# A nanobody against an OHCU decarboxylase domain

The target is an oxo-4-hydroxy-4-carboxy-5-ureidoimidazoline (OHCU) decarboxylase domain-containing protein from the yeast family Saccharomycetaceae. The site spans two helical stretches, where exposed hydrophobic side chains lie among charged and polar ones.

Target sequence: MCLPDYSCFVESDNLTEQTKVIDDLFEPSYSILRFTLRDGMFMQNAKLHAKNYAEFIELIRSRLLNICNNTEQIGPSSRDVDHLADIVGAHPRLGESAKKLSASSKKEQQKLQNNNDPIEIREMIAKLNNAYEKKYPGLRFVVFVNGRSRPQIIRDMQRRIESGNSWFEEARIAINELCDIAQDRVSKGKLQSLKCKY

Starting nanobody: QVQLQESGGGLVQAGGSLRLSCAASGTSLELYNVGWYRQAPGKQREWVAGISTTGRTKYADFVKGRFTISRDNAKNTVFLQMNSLKPEDTAVYYCNRYLFDDYDGDGPWGKGTQVTVSS

Predicted starting complex, target first:
Amino acid sequence: MCLPDYSCFVESDNLTEQTKVIDDLFEPSYSILRFTLRDGMFMQNAKLHAKNYAEFIELIRSRLLNICNNTEQIGPSSRDVDHLADIVGAHPRLGESAKKLSASSKKEQQKLQNNNDPIEIREMIAKLNNAYEKKYPGLRFVVFVNGRSRPQIIRDMQRRIESGNSWFEEARIAINELCDIAQDRVSKGKLQSLKCKY
Amino acid sequence: QVQLQESGGGLVQAGGSLRLSCAASGTSLELYNVGWYRQAPGKQREWVAGISTTGRTKYADFVKGRFTISRDNAKNTVFLQMNSLKPEDTAVYYCNRYLFDDYDGDGPWGKGTQVTVSS
């Protein structure tokens, strides 16, 4: 994917172009925009304190983790539970059909789209996704694959489903995985240094 | 604390039948492939049959046609129906969870259940 220079992105007055950057990094979600681009205090802090996309993503990580922690203290009736679930649930399921994946998600799941996967493995992953989502309503099992093997990922899914983790513990894990994926997307992305005004 | 408890073994004459049960606690068997294994004295434990998370079954060549594996996820239990038993089926039978085609049990192992087939 191609990203504008960070200074162009963060200083832009074009919300549509800024939204595309967030959607490319985090998948489309109204709730991610609510906590980032549409939060003037967050964006002012980003302009002052983040020098690149990697630092910007770390500000997002901290904000989402803080929201998760505060929501846990207030209780599950907070609207922020629904917003956190919307952010995590925007990410595609592991093993999702290639027709439903973004270009970045297709590349990230490419090894799992291998033609030689036995149908039993695909069915197992689908069953485990369903079991995870039943236990943790609104969340999805999100993992930064990062060269991990199919057996390793399946064992992680099984362990997480059986872990005794709370919804909020799993939400924090998911937030960290989403941010790690976004960092990887930045590291592999091309910048369009010629396309913006300060 | 995962615990697997095998039951249903016993002494039976050749040609007879037994139904083994594997009940689990500390884990939901529905999330795993589950297999039956057996170990005769002086031999290594060997895989006998398996059932996938979606109900697909596989059998070792030596038992094909005589044994049927099944699962009841609501009871967290897996079964082995053993028909037409032969003296060479005499062994301690175990269940365990396994991953894919390696058939190595994922531990922990239970005590097993003794099956003895007399001629």

All structures and binding outcomes here are predicted, not measured. Numbering runs sequentially along each chain, without an antibody scheme; every residue discussed from 118 upward is the target's, and the rest are the nanobody's. Each mutant is built on and compared with the parent, the best design so far.

## 1. L31N and L99Y

L31 in CDR1 rests against target L128, I161 and E162, with a backbone hydrogen bond to Q158. L99 in CDR3 meets P151, I154 and R155. In this mutant, the predicted hold on the target is far weaker. No reliable pose emerges. A polar amide may suit the greasy patch poorly, or tyrosine may be too bulky, but the effects cannot be separated.

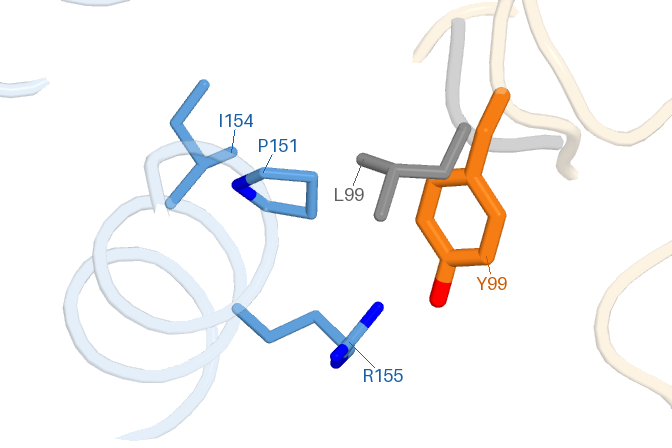
L99Y laid onto the parent's pose, with the old side chain gray, the new one orange, and target P151, I154 and R155 blue. Each close-up shows one of several predicted models, with close polar atoms joined by dashes; a bond that most other predictions lack is treated as absent in the text.

## 2. L31N, T54I and F100L

L31N again replaces the leucine beside target L128 and I161. T54 in CDR2 hydrogen-bonds to E123, and F100 in CDR3 covers I121, P151 and I154. Predicted binding worsens sharply, and the nanobody cannot be placed with confidence. L31N is common to both mutants so far, although isoleucine also removes the hydroxyl at 54 and leucine the ring at 100.

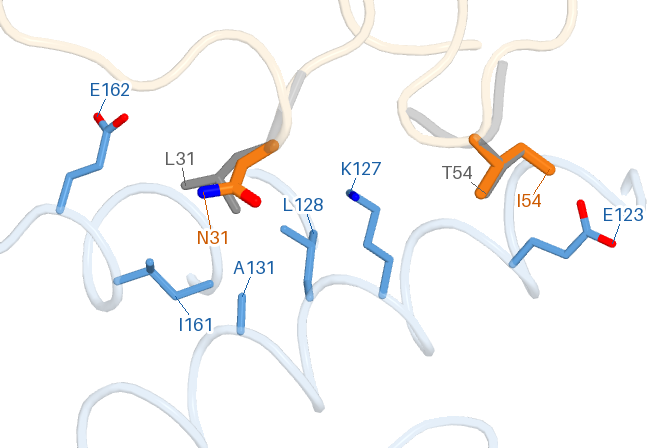
L31N and T54I with target E123, L128, I161 and E162.

## 3. Y32R, T53K and T54S

Y32 in CDR1 lies against target Q158 and E162, hydrogen-bonding to the latter. T53 contacts M124 and bonds through its backbone to K127, while T54 engages E123. Computed binding strength seems far lower than for the parent. There is no trustworthy pose to inspect. Losing the aromatic ring and putting a lysine near K127 are both plausible costs.

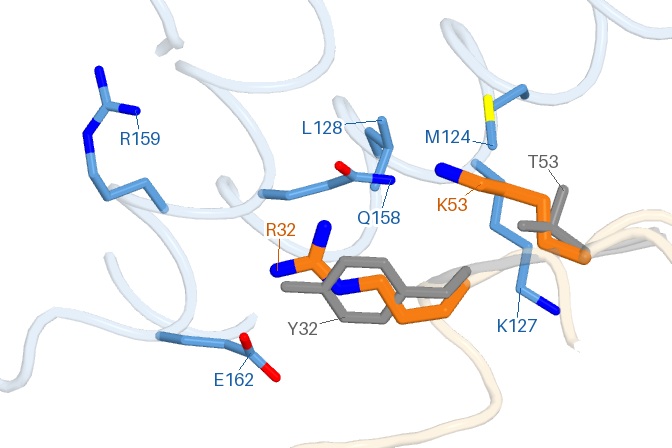
T53K and Y32R laid onto the parent's pose, near target M124, K127, Q158 and E162.

## 4. T27Y, T54Q and F100V

T27 in CDR1 hydrogen-bonds to target E162, as T54 does to E123, and F100 sits on I121, P151 and I154. Following these substitutions, predicted binding is reduced. Y27 and Q54 still touch their glutamates but make no hydrogen bonds, and the backbone bond from S28 to E162 disappears. V100 reaches only E120 and I121. A new contact between N33 and M124 apparently cannot offset these losses.

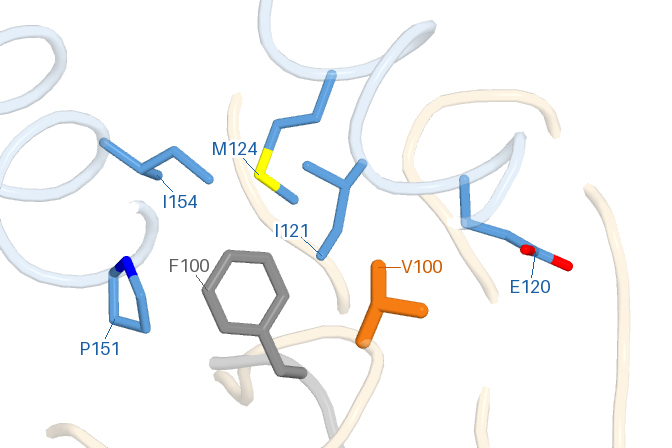
F100V among target E120, I121, P151 and I154.

## 5. L99I and F100I

These CDR3 neighbours share target P151 and I154, with L99 also reaching R155 and F100 reaching I121. With two isoleucines, the nanobody likely ranks alongside the parent in predicted binding. I99 keeps P151 and R155, while I100 meets E120 and I121. Neither retains I154, suggesting some latitude in how hydrophobic residues cover this patch. The starting design remains the parent.

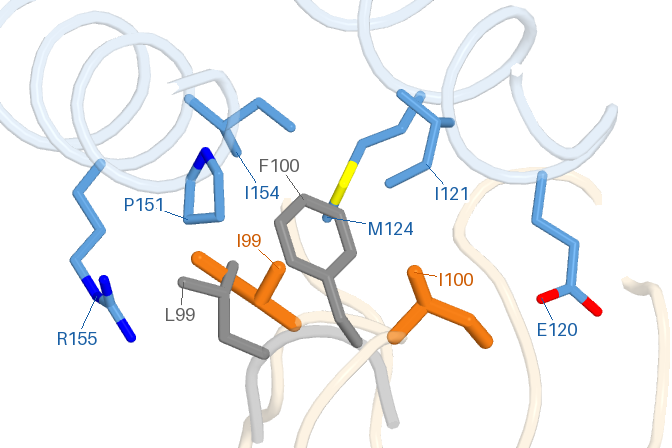
F100I and L99I with target E120, I121, P151, I154 and R155.

## 6. S28L, F100Y and D106E

S28 in CDR1 bonds through its backbone to target E162. F100 covers I121, P151 and I154, and D106 in CDR3 has no steady partner. In the presence of these substitutions, modelled binding appears enhanced. L28 keeps the backbone bond, Y100 keeps the ring's partners, and E106 just grazes R155. R56 in CDR2 loses its packing against E120, as does L99 against R155. The contacts do not explain the gain. All three substitutions carry forward.

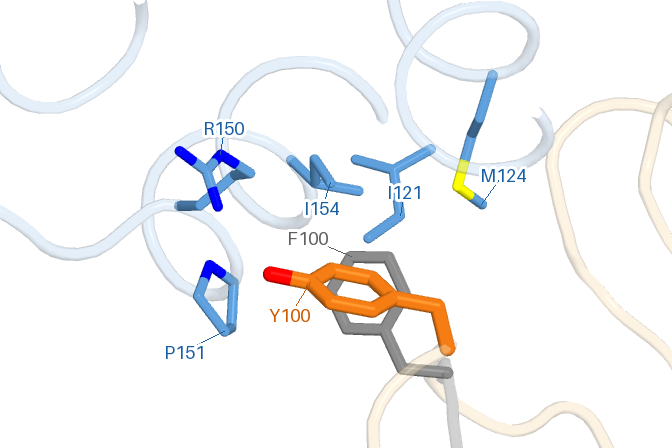
F100Y beside target I121, P151 and I154.

## 7. Y32T, T53K and Y100M

In the new parent, Y32 engages target Q158 and E162, T53 leans on M124, and Y100 covers I121, P151 and I154. In this mutant, the computed grip on the target is much weaker, with no dependable pose. As in mutant 3, loss of the ring at 32 coincides with T53K, so either could be responsible, and Y100M may add to the cost.

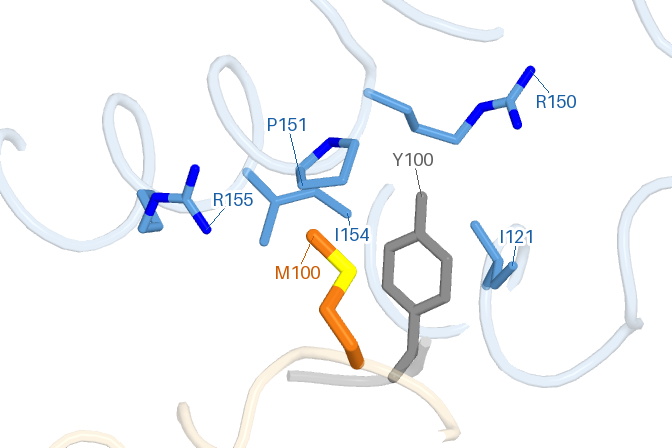
Y100M laid onto the parent's pose, near target I121, P151 and I154.

## 8. L28D, L31I and Y32W

All three CDR1 residues contact target E162; L31 and Y32 also meet Q158, and L31 reaches L128 and I161. Predicted binding worsens. The replacements preserve these contacts, and nanobody E30 gains a salt bridge to K127. In CDR2, however, T53 leaves M124, T54 loses its hydrogen bond to E123, and K58 its salt bridge to E120. Reshaping CDR1 may disturb how the neighbouring loop sits.

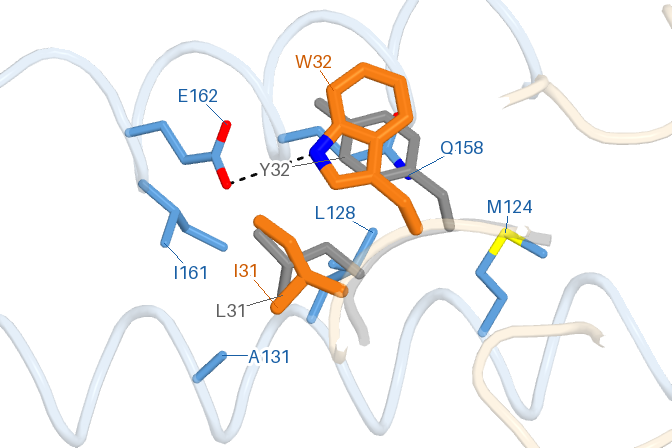
L31I and Y32W with target L128, Q158, I161 and E162.

## 9. T27R and N33Y

T27 hydrogen-bonds to target E162, while N33, also in CDR1, only brushes M124. Expected binding strength is far lower than for the parent. Yet R27 forms a salt bridge with E162, and Y33 lies against E120 and M124, hydrogen-bonding to the glutamate. These favorable-looking contacts leave the drop unexplained, though the larger side chains may be hard to accommodate.

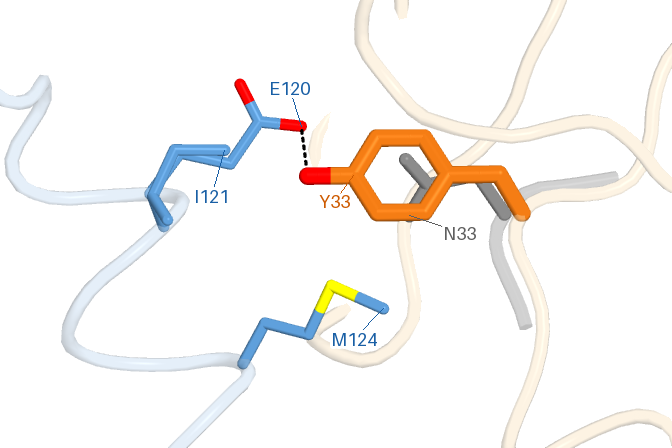
N33Y near target E120, I121 and M124.

## 10. Y32F, K58R and Y100F

Y32 hydrogen-bonds to target E162, K58 pairs with E120, and Y100 rests on I121, P151 and I154. Following these substitutions, computed binding is reduced. F32 keeps its packing but loses the hydrogen bond, R58 preserves the salt bridge, and F100 trades I154 for R150. The missing hydroxyl at 32 is a plausible cause, but it is not tested alone.

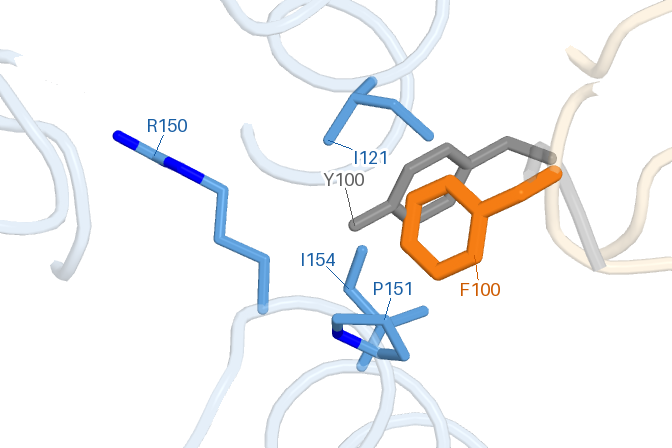
Y100F with target I121, R150, P151 and I154.

## 11. T27V, E30D and L99F

T27 bonds to target E162, E30 in CDR1 scarcely reaches K127, and L99 in this parent rests on P151. With these substitutions, the nanobody is predicted to rank below the parent. V27, lacking a hydroxyl, only skims E162. D30 gains a salt bridge to K127, and F99 adds I154 while Y100 exchanges I154 for P118. The lost hydrogen bond or competition between adjacent rings could outweigh the gains.

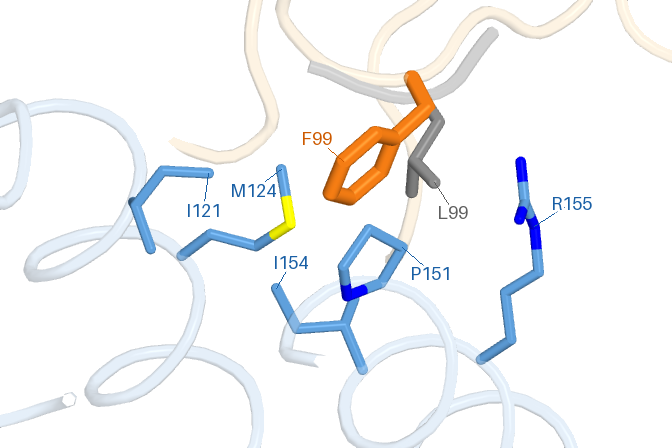
L99F near target I121, P151, I154 and R155.

## 12. L28K, E30W and N33R

L28 makes the backbone bond to target E162, while E30 and N33 lightly touch K127 and M124, respectively. With these substitutions present, modelled binding appears diminished. K28 keeps the bond, W30 lies on K127 and A131, and R33 contacts M124 and pairs with E120. Meanwhile K58 loses E120 and Y100 loses I154. The arginine may simply take over an existing partner, adding bulk for little return.

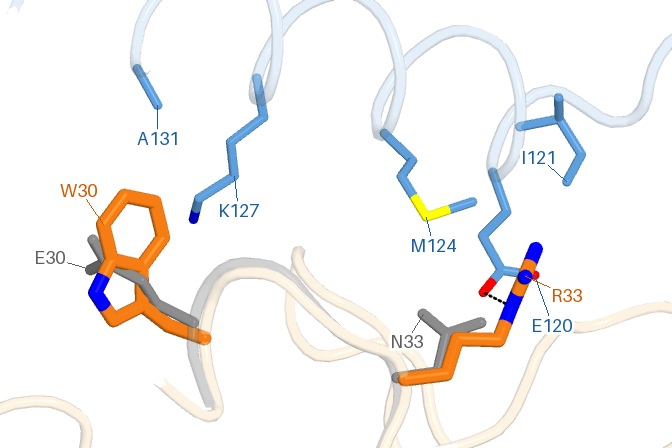
N33R and E30W with target E120, M124, K127 and A131.

## 13. Y32R and Y100F

Y32 lies against target Q158 and bonds to E162; Y100 covers I121, P151 and I154. In this mutant, the predicted hold is far weaker, and no convincing pose is found. Mutant 10 keeps a pose with Y100F, whereas every mutant without a ring at 32 lacks one. That suggests the ring matters, although position 32 is never changed alone.

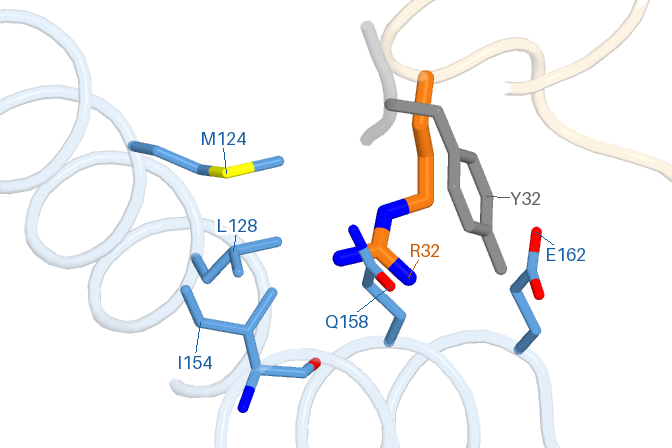
Y32R laid onto the parent's pose, near target L128, Q158 and E162.

## 14. D101P

D101 follows Y100 in CDR3 and makes no persistent contact with the target. Predicted binding with D101P improves. The proline has no steady partner either, but L99 gains target M124, I154 and R155, while Y100 gives up I154. The effect is probably indirect: proline restricts the backbone and may seat L99 better, though removing a negative charge could also help. D101P joins the parent.

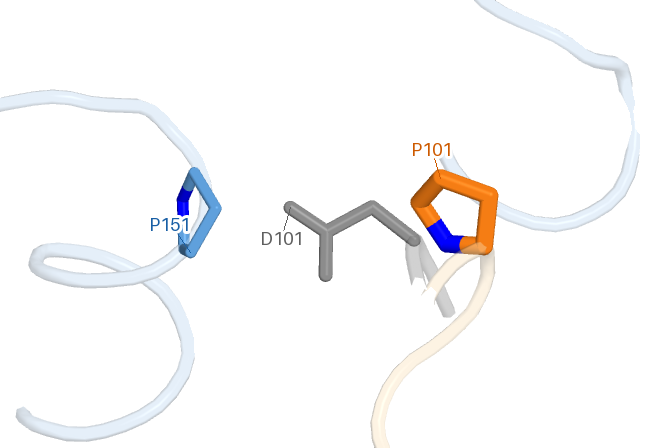
D101P with target P151.

## 15. N33A and T54S

In this parent, N33 hydrogen-bonds to target E120, and T54 both touches and hydrogen-bonds to E123. Computed binding strength seems higher than for the parent. A33 merely grazes M124, S54 keeps the interactions with E123, and E106 gains a salt bridge to R155. Smaller side chains may let the interface settle more comfortably, though neither substitution can be credited alone. Both carry forward.

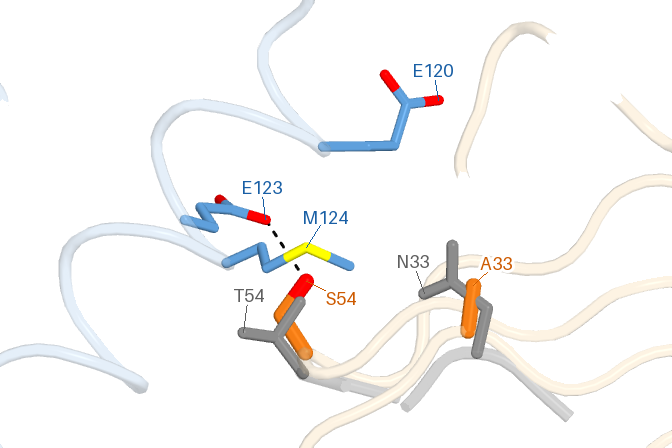
T54S and N33A with target E120, E123 and M124.

## 16. S52G and T53G

In CDR2, S52 sits against target E120 and T53 against M124. Following the change to glycines, predicted binding is essentially unaltered. Both only brush M124, G53 also skims K127, and L99 loses M124. These side chains seem to contribute little on balance. The parent is retained.

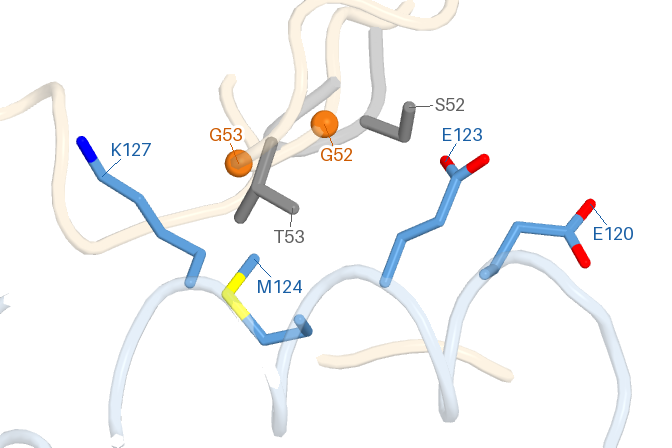
T53G and S52G near target E120, M124 and K127.

## 17. Y32W, A33L and L99P

Y32 engages target Q158 and E162, A33 grazes M124, and L99 spans M124, P151, I154 and R155. With these substitutions, the nanobody is expected to rank about level with the parent. W32 keeps the hydrogen bond to E162 and adds R159, and L33 settles against M124. P99 retains only R155, but Y100 takes over P151 and I154, and P101 reaches I121. The neighbours appear to compensate for the lost leucine. The parent stays unchanged.

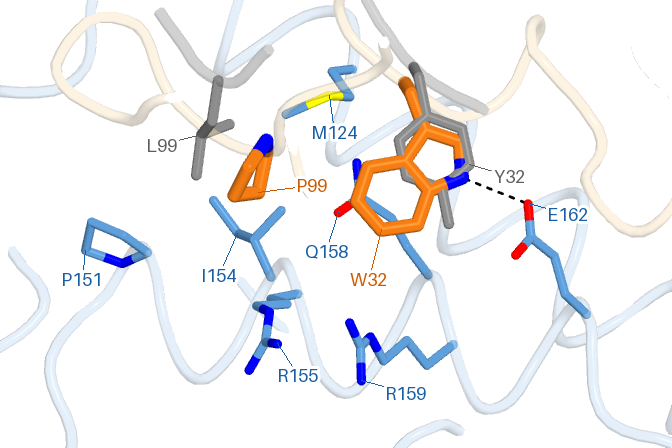
L99P and Y32W with target P151, I154, R155, Q158, R159 and E162.

## What this target wants

The best design is mutant 15, carrying S28L, N33A, T54S, F100Y, D101P and D106E. It is predicted to bind far better than the start, with a confidently modelled interface.

Final sequence: QVQLQESGGGLVQAGGSLRLSCAASGTLLELYAVGWYRQAPGKQREWVAGISTSGRTKYADFVKGRFTISRDNAKNTVFLQMNSLKPEDTAVYYCNRYLYPDYDGEGPWGKGTQVTVSS

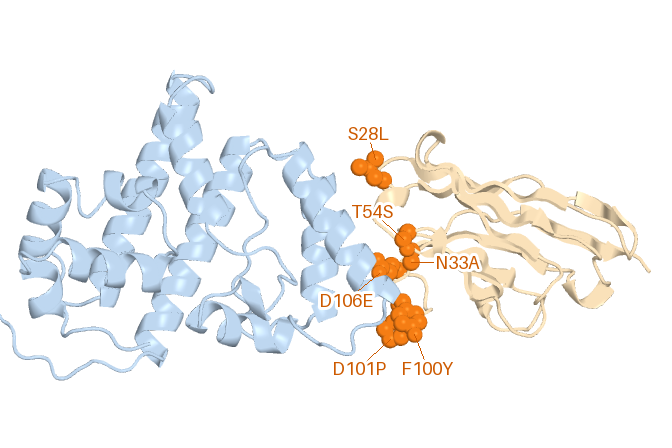
The final complex, with the target pale blue, the nanobody pale orange, and side chains that differ from the start as orange spheres.

In CDR1, the predictions favor hydrogen bonds to target E162 from T27, the backbone at 28, and an aromatic donor at 32, either tyrosine or, in some settings, tryptophan. Beside them, leucine at 31 covers target L128 and I161.

In CDR2, they favor a small hydroxyl side chain at 54 and the unvaried R56, both engaging target E123, while 52 and 53 tolerate glycine. In CDR3, they favor hydrophobic coverage of target I121, M124, P151 and I154, best supplied here by L99 and Y100 with proline at 101. E106 adds a salt bridge to target R155.

The predictions argue against asparagine at 31, a nonaromatic residue at 32, lysine at 53, replacing T27, and tyrosine or arginine at 33, where alanine or leucine fits. These cautions all come from combined substitutions, so individual blame is uncertain. Extra contacts alone are a poor guide, since several mutants gain salt bridges yet lose predicted affinity. The predictions instead favor preserving the hydrogen bonds to target E162 and E123 while helping the hydrophobic residues sit well.